The target is an SprT-like domain-containing protein from Candidatus Aminicenantes bacterium.

Target sequence: MNQKQLERKVRYWQKKLKLDHWDISCALVGDKAIEGWGFSSVQTDYLNSHMKIKDPRFYEIPEHEKEEEFERAVIHELLHCHTAALRPRKAKGIVSDEEKCVVLLERAFYDLHKEIYE

Starting minibinder sequence: QFAASNSPEARERMRDLARASIDLAKHQPRAREKAASLLEALVEEFGFDPVLIARELRRNLPPEQREDIYRHFPRLRPFADAR

The predicted pose of the binder on its target:
Amino acid sequence: MNQKQLERKVRYWQKKLKLDHWDISCALVGDKAIEGWGFSSVQTDYLNSHMKIKDPRFYEIPEHEKEEEFERAVIHELLHCHTAALRPRKAKGIVSDEEKCVVLLERAFYDLHKEIYE
Amino acid sequence: QFAASNSPEARERMRDLARASIDLAKHQPRAREKAASLLEALVEEFGFDPVLIARELRRNLPPEQREDIYRHFPRLRPFADAR
């Protein structure tokens, strides 16, 4: 995996997720740069985001799962551009966090795309 | 449960997510059930406005393809002709 491959994946999903008008930058990073497999700094007022995606070689999972989890991490961080602006009104008796919603959306978009093209 | 705000910006995000879901499935009949499930989650889990979802369906799918969505997300059907 290299920076150019990351950029192609990010541009692909940026378009699929209707974020074409956003200024999105990304960096493929090493194991110590972030704790998880992805991070993003989203500025909804300026329609920009900077994403850091951990190189899949450092994912502590079986090799055959790394490509899927890398693609899911890209989708996950892009979805924060949407959910940051969606911040909830108070939901009575329910506590949801943005990360759980992003994980659900990430899975749904990945699975739908896989159904179509794989 | 994450309930989306009703601000103009939030509604724009709702339209974009709904359109992304629809565009992925619009040329693939076998994907419409999964797209309907995704749209159902947007409404039921994230509090998206069902009127907005139905409007995006009308804008982006012909009637027979919309019918596939309503078949798999029947609770959306009352909004099919809403403004």
């Amino acid at each position: 995996m290299n920076q150019k491959q990351l950029e192609r994946k990010v541009r692909y999903w940026q378009k699929k997720l209707k974020l074409d008008h956003w200024d999105i930058s990304c960096a493929l990073v090493g194991d110590k740069a972030i704790e998880g497999w992805g991070f993003s700094s989203v500025q909804t007022d300026y329609l920009n985001s900077h994403m850091k995606i951990k190189d899949p070689r450092f994912y502590e999972i079986p090799e055959h799962e790394k490509e899927e989890e890398f693609e899911r991490a890209v989708i996950h961080e892009l979805l924060h551009c949407h959910t940051a602006a969606l911040r909830p009104r108070k939901a009575k008796g329910i506590v949801s966090d943005e990360e759980k919603c992003v994980v659900l959306l990430e899975r749904a978009f990945y699975d739908l795309h896989k159904e179509i093209y794989e | 449960q994450f309930a989306a705000s009703n601000s103009p910006e939030a509604r724009e995000r709702m339209r974009d997510l709904a359109r992304a879901s629809i565009d992925l499935a619009k040329h693939q009949p076998r994907a419409r059930e999964k797209a309907a499930s995704l749209l159902e989650a947007l409404v039921e889990e994230f509090g998206f406005d069902p009127v907005l979802i139905a409007r995006e369906l009308r804008r982006n799918l012909p009637p027979e393809q919309r019918e596939d969505i309503y078949r798999h997300f029947p609770r959306l059907r009352p909004f099919a002709d809403a403004r």

All structures are computed, and every verdict on binding rests on a prediction rather than a measurement.

The first trial combines F2->R and L24->A. Binder F2, in the N-terminal loop, rests on target L86, R87 and P88, while L24, in helix 1, meets target K16, F109, L112 and I116. The variant ranks far worse than the starting design, which remains the reference. No reliable binding arrangement emerges. Giving up two hydrophobic contacts at once is a plausible cause, though neither mutation can be blamed individually.

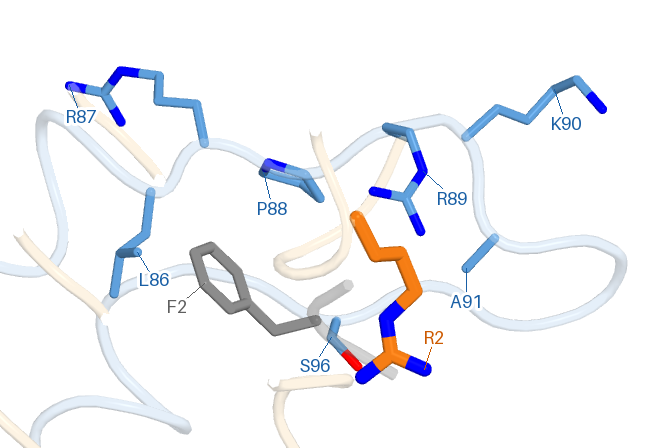
F2->R near target L86, R87 and P88, with the variant laid onto the earlier pose, the old side chain gray, the new one orange and target residues blue. Each close-up shows one of several predicted models, with close polar atoms joined by dashes; the description keeps to bonds found in a majority of the models.

The second trial pairs Q1->F with S5->E. Binder Q1 grazes target I94, and S5 shares a backbone hydrogen bond with target L86. Together the mutations are predicted to be harmful, and both are dropped. E5 keeps that bond, touches target P88 and bonds to the backbone of R89, while F1 only brushes target D97. Binder F2 and E9, however, lose target P88 and A85 respectively, so the new contacts may come at the expense of existing ones.

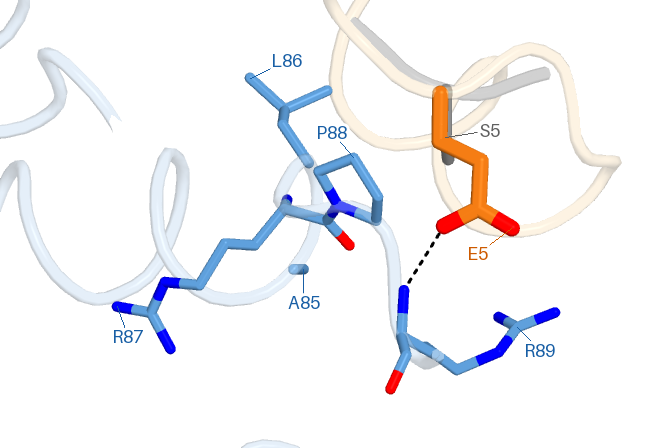
S5->E beside target L86, P88 and R89.

The third trial makes L24->F, replacing the binder leucine that lies against target K16, F109, L112 and I116. It ranks better and becomes the reference. The phenylalanine retains all four partners and reaches target W13 and H113 as well, although binder F2 slips off target P88. The larger ring probably fills this mostly nonpolar patch more completely.

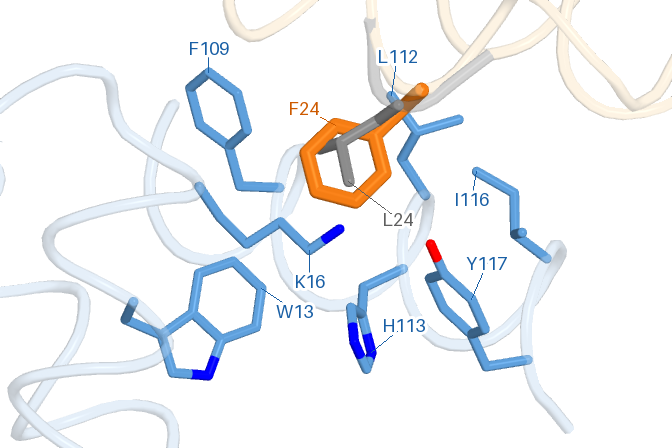
L24->F among target W13, K16, F109, L112, H113 and I116.

In the fourth trial, A3->R changes a binder loop residue that scarcely meets target L86 and P88. The mutation is predicted to be helpful and is carried forward. The arginine is just as peripheral, so its own contacts do not explain the gain. Elsewhere, binder R13 acquires a hydrogen bond to target H82 and binder M14 draws back from target L86, hinting at an indirect effect.

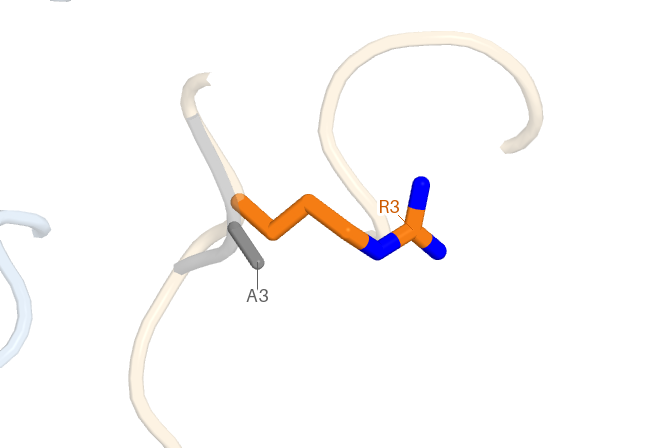
A3->R, with no target residue close enough to be drawn.

The fifth trial introduces A10->V and H27->F in helix 1. Binder A10 sits against target L86, and H27 is at the edge of target I116. This pair ranks far worse and is discarded. F27 settles on I116, but V10 hardly reaches target A85 and L86. Binder A4 and S5 lose their hold on L86, and F2 leaves target D97. A branched side chain at position 10 may displace the N-terminal loop, although the trial does not separate the two mutations.

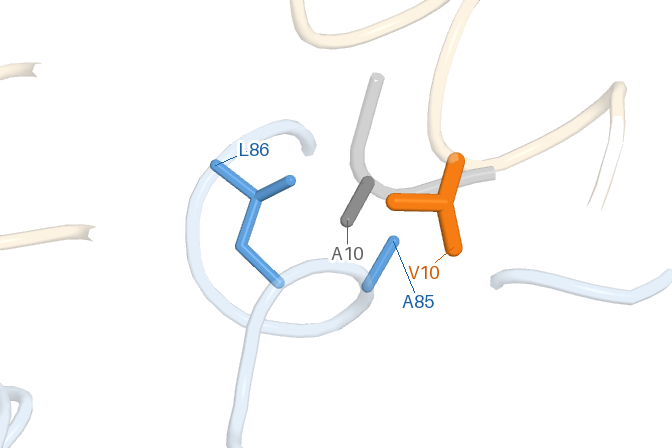
A10->V next to target A85 and L86.

The sixth trial, D16->E, lengthens a helix 1 side chain that leans on target K18. The design ranks worse, so the reference keeps its aspartate. The glutamate exchanges K18 for a hydrogen bond to target H21. Binder F2 gains target I94, but binder R13 loses its hydrogen bond to target H82, which may be the more costly change.

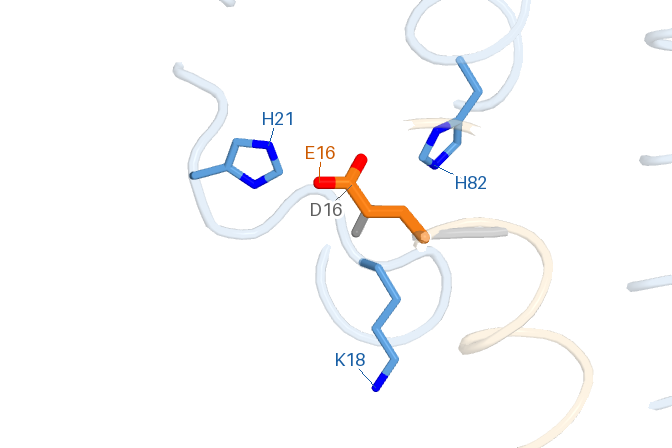
D16->E near target K18, H21 and H82.

The seventh trial makes Q1->S and Q28->N. In the current reference, the backbone of binder Q1 hydrogen-bonds to target D97, and Q28, in the loop after helix 1, contacts target I116. The pair ranks better, and both mutations enter the reference. S1 preserves the backbone bond, while N28 largely withdraws from I116. These contacts offer no clear reason for the improvement.

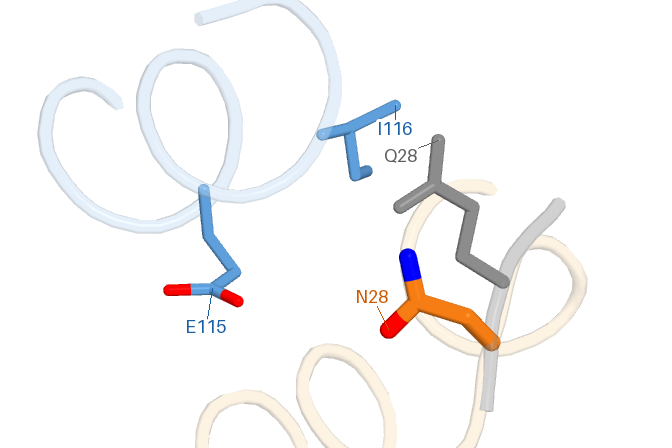
Q28->N near target E115 and I116.

The eighth trial combines F2->W, D16->G and R19->G. Binder F2 now nestles among target L86, R87, I94, D97, E98 and C101, while D16 and R19 both touch target K18. The prediction is that the combination is harmful, and it is set aside. W2 adds target P88 and binder M14 regains target L86, but the glycines nearly abandon K18, and binder S1 loses its bond to target D97. Two flexible glycines could also weaken helix 1, so the tryptophan is not necessarily at fault.

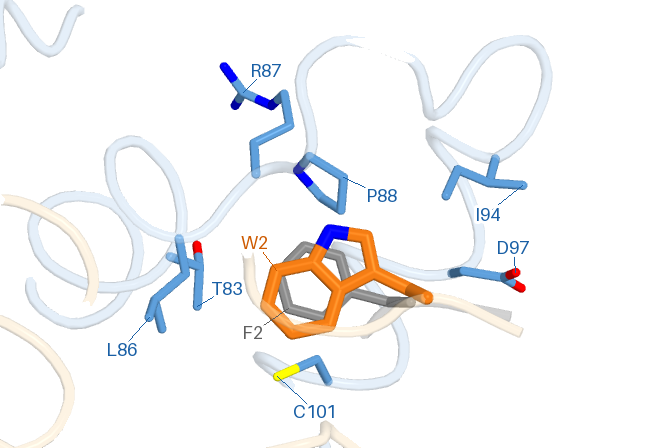
F2->W among target L86, R87, P88, I94, D97 and C101.

The ninth trial applies D16->E to the updated reference, where the binder aspartate still rests on target K18. The ranking is essentially unchanged, and the mutation is not kept. E16 again bonds to target H21, but also contacts target K18 and H82, and the bond between binder R13 and H82 survives. Its effect thus seems to depend on the surrounding design.

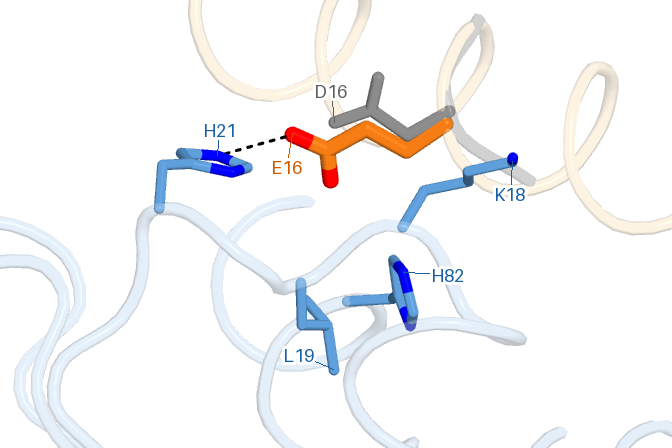
D16->E beside target K18, H21 and H82.

The tenth trial alters helix 1 with A10->G, R13->H and M14->I. Binder A10 contacts target L86, and M14 only skims it. R13 lies across target H82, A85 and L86, hydrogen-bonding to H82. The triple mutant ranks better and takes over as the reference. H13 keeps the arginine's partners and hydrogen bond and adds target W22. G10 makes little contact, but I14 and binder S5 now press on L86, and binder F2 and D16 gain target P88 and H82. Binder S1 and R19 let go of target D97 and K18. A closer fit around L86 and H82 probably outweighs these losses, though no single mutation can take the credit.

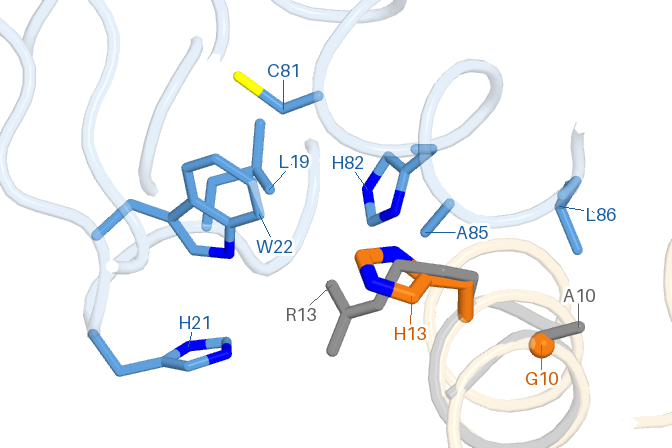
R13->H and A10->G facing target W22, H82, A85 and L86.

In the eleventh trial, D16->L removes the charge from a binder residue touching target K18 and H82. It is predicted to be harmless but no improvement, and the reference stands. Leucine meets the same two partners, suggesting that a negative charge is not essential here.

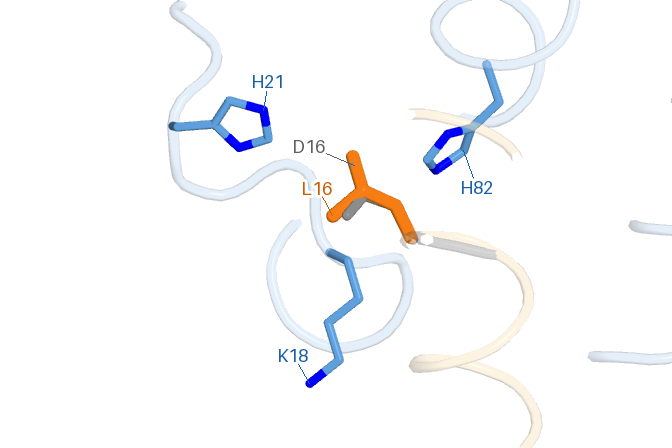
D16->L near target K18, H21 and H82.

The twelfth trial joins D16->E with S21->I. Binder D16 contacts target K18 and H82, whereas S21, also in helix 1, lies on the fringe of target F109. The variant ranks level with the reference and is not adopted. E16 trades K18 for the hydrogen bond to target H21. I21 reaches F109, but binder L38 loses that residue and binder L42 loses target L104, so hydrophobic contact may simply be redistributed.

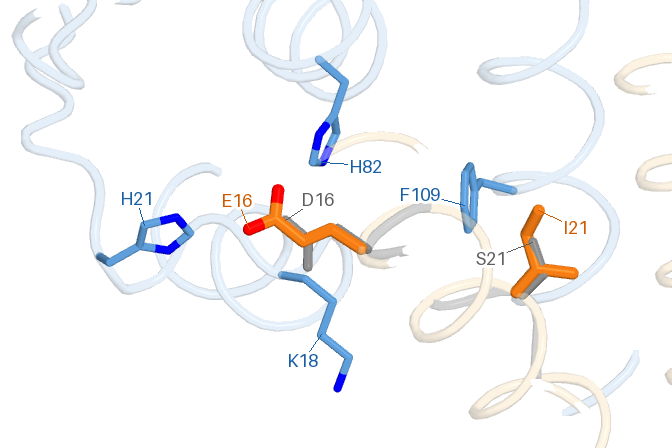
D16->E and S21->I with target K18, H21, H82 and F109.

The thirteenth trial, R30->N, replaces a helix 2 arginine that forms a salt bridge with target E115. The predicted effect is neutral, and R30 stays. Asparagine still touches E115 and hydrogen-bonds to it, apparently an adequate substitute for the charge pair.

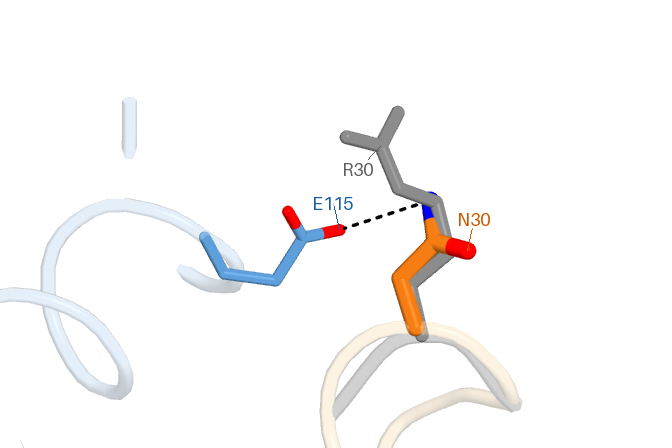
R30->N opposite target E115.

The fourteenth trial pairs S1->D with D16->Y. Binder S1 is only loosely in touch with target I94 and D97, and D16 lies against target K18 and H82. The design ranks neither better nor worse, leaving the reference as it is. D1 forms a backbone hydrogen bond to D97 but brings two negative charges together, and Y16 adds target H21. These effects may cancel, or each may be too small to matter.

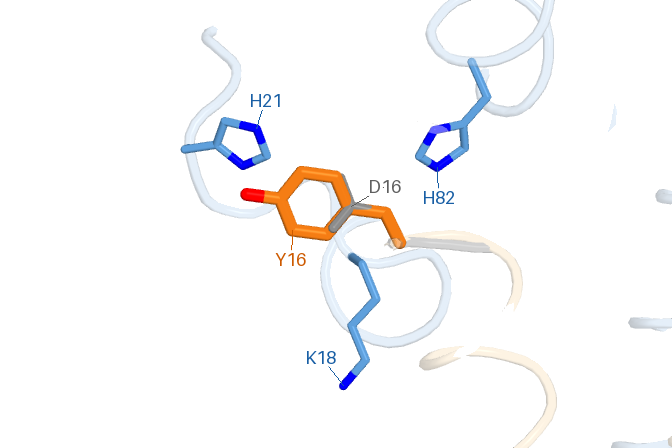
D16->Y beside target K18, H21 and H82.

In the fifteenth trial, K34->N shortens a helix 2 side chain spanning target L112 and E115. The ranking hardly moves, and the lysine is retained. N34 touches only L112. Binder H27 gains a hydrogen bond to target Y117, perhaps compensating for contacts lost here and at binder F2, A20 and F24.

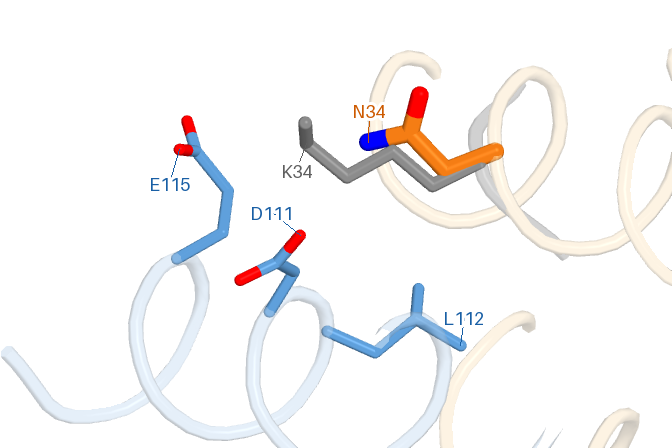
K34->N near target D111, L112 and E115.

The sixteenth trial makes R3->K, at a binder position just within reach of target L86 and P88. It is predicted to make little difference and is not carried forward. Lysine remains equally marginal and keeps the positive charge, which probably makes the two interchangeable.

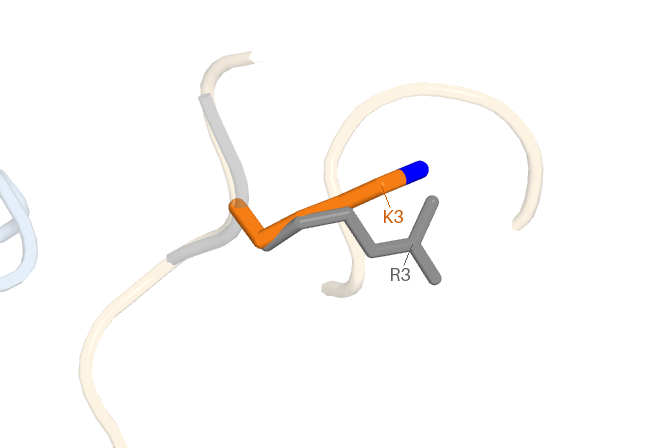
R3->K, with no target residue near enough to be shown.

The best design overall comes from the tenth trial. It carries Q1->S, A3->R, A10->G, R13->H, M14->I, L24->F and Q28->N, and ranks far better than the start, with a confidently predicted interface.

Final sequence: SFRASNSPEGREHIRDLARASIDFAKHNPRAREKAASLLEALVEEFGFDPVLIARELRRNLPPEQREDIYRHFPRLRPFADAR

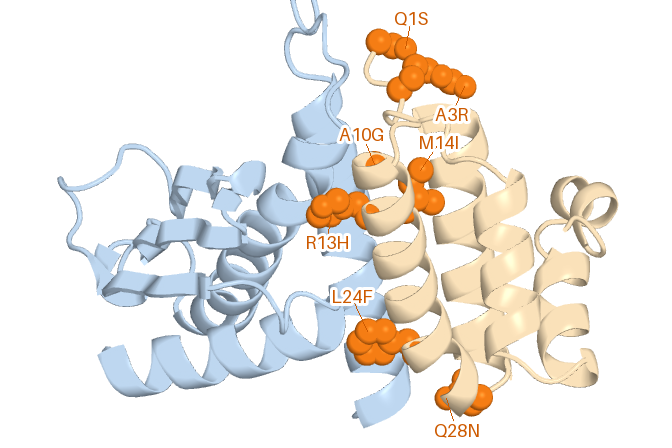
The final complex, with the target pale blue, the binder pale orange and side chains that differ from the start as orange spheres.

Against this target, the predictions favor a binder that covers two largely hydrophobic regions. Around target L86, they favor an aromatic residue at binder position 2, a backbone hydrogen bond from position 5, a small residue at 10 and a nonpolar one at 14. Position 13 suits a side chain that both lies against target H82 and hydrogen-bonds to it. Around target F109, L112 and I116, phenylalanine is preferred to leucine at binder position 24, the clearest single gain explained by contacts. Binder L17, L38, L42 and F46, never varied, extend the nonpolar face over target L104, L105 and F109.

The edges appear more tolerant. Binder position 3 accepts arginine or lysine, 30 and 34 each accept asparagine, and no replacement at 16 improves on aspartate. The predictions disfavor stripping the hydrophobic side chains from 2 and 24 together and, more tentatively, placing a branched residue at 10 or glycines at 16 and 19. Extra contacts seem to offer little when they dislodge those already made around target L86 and H82.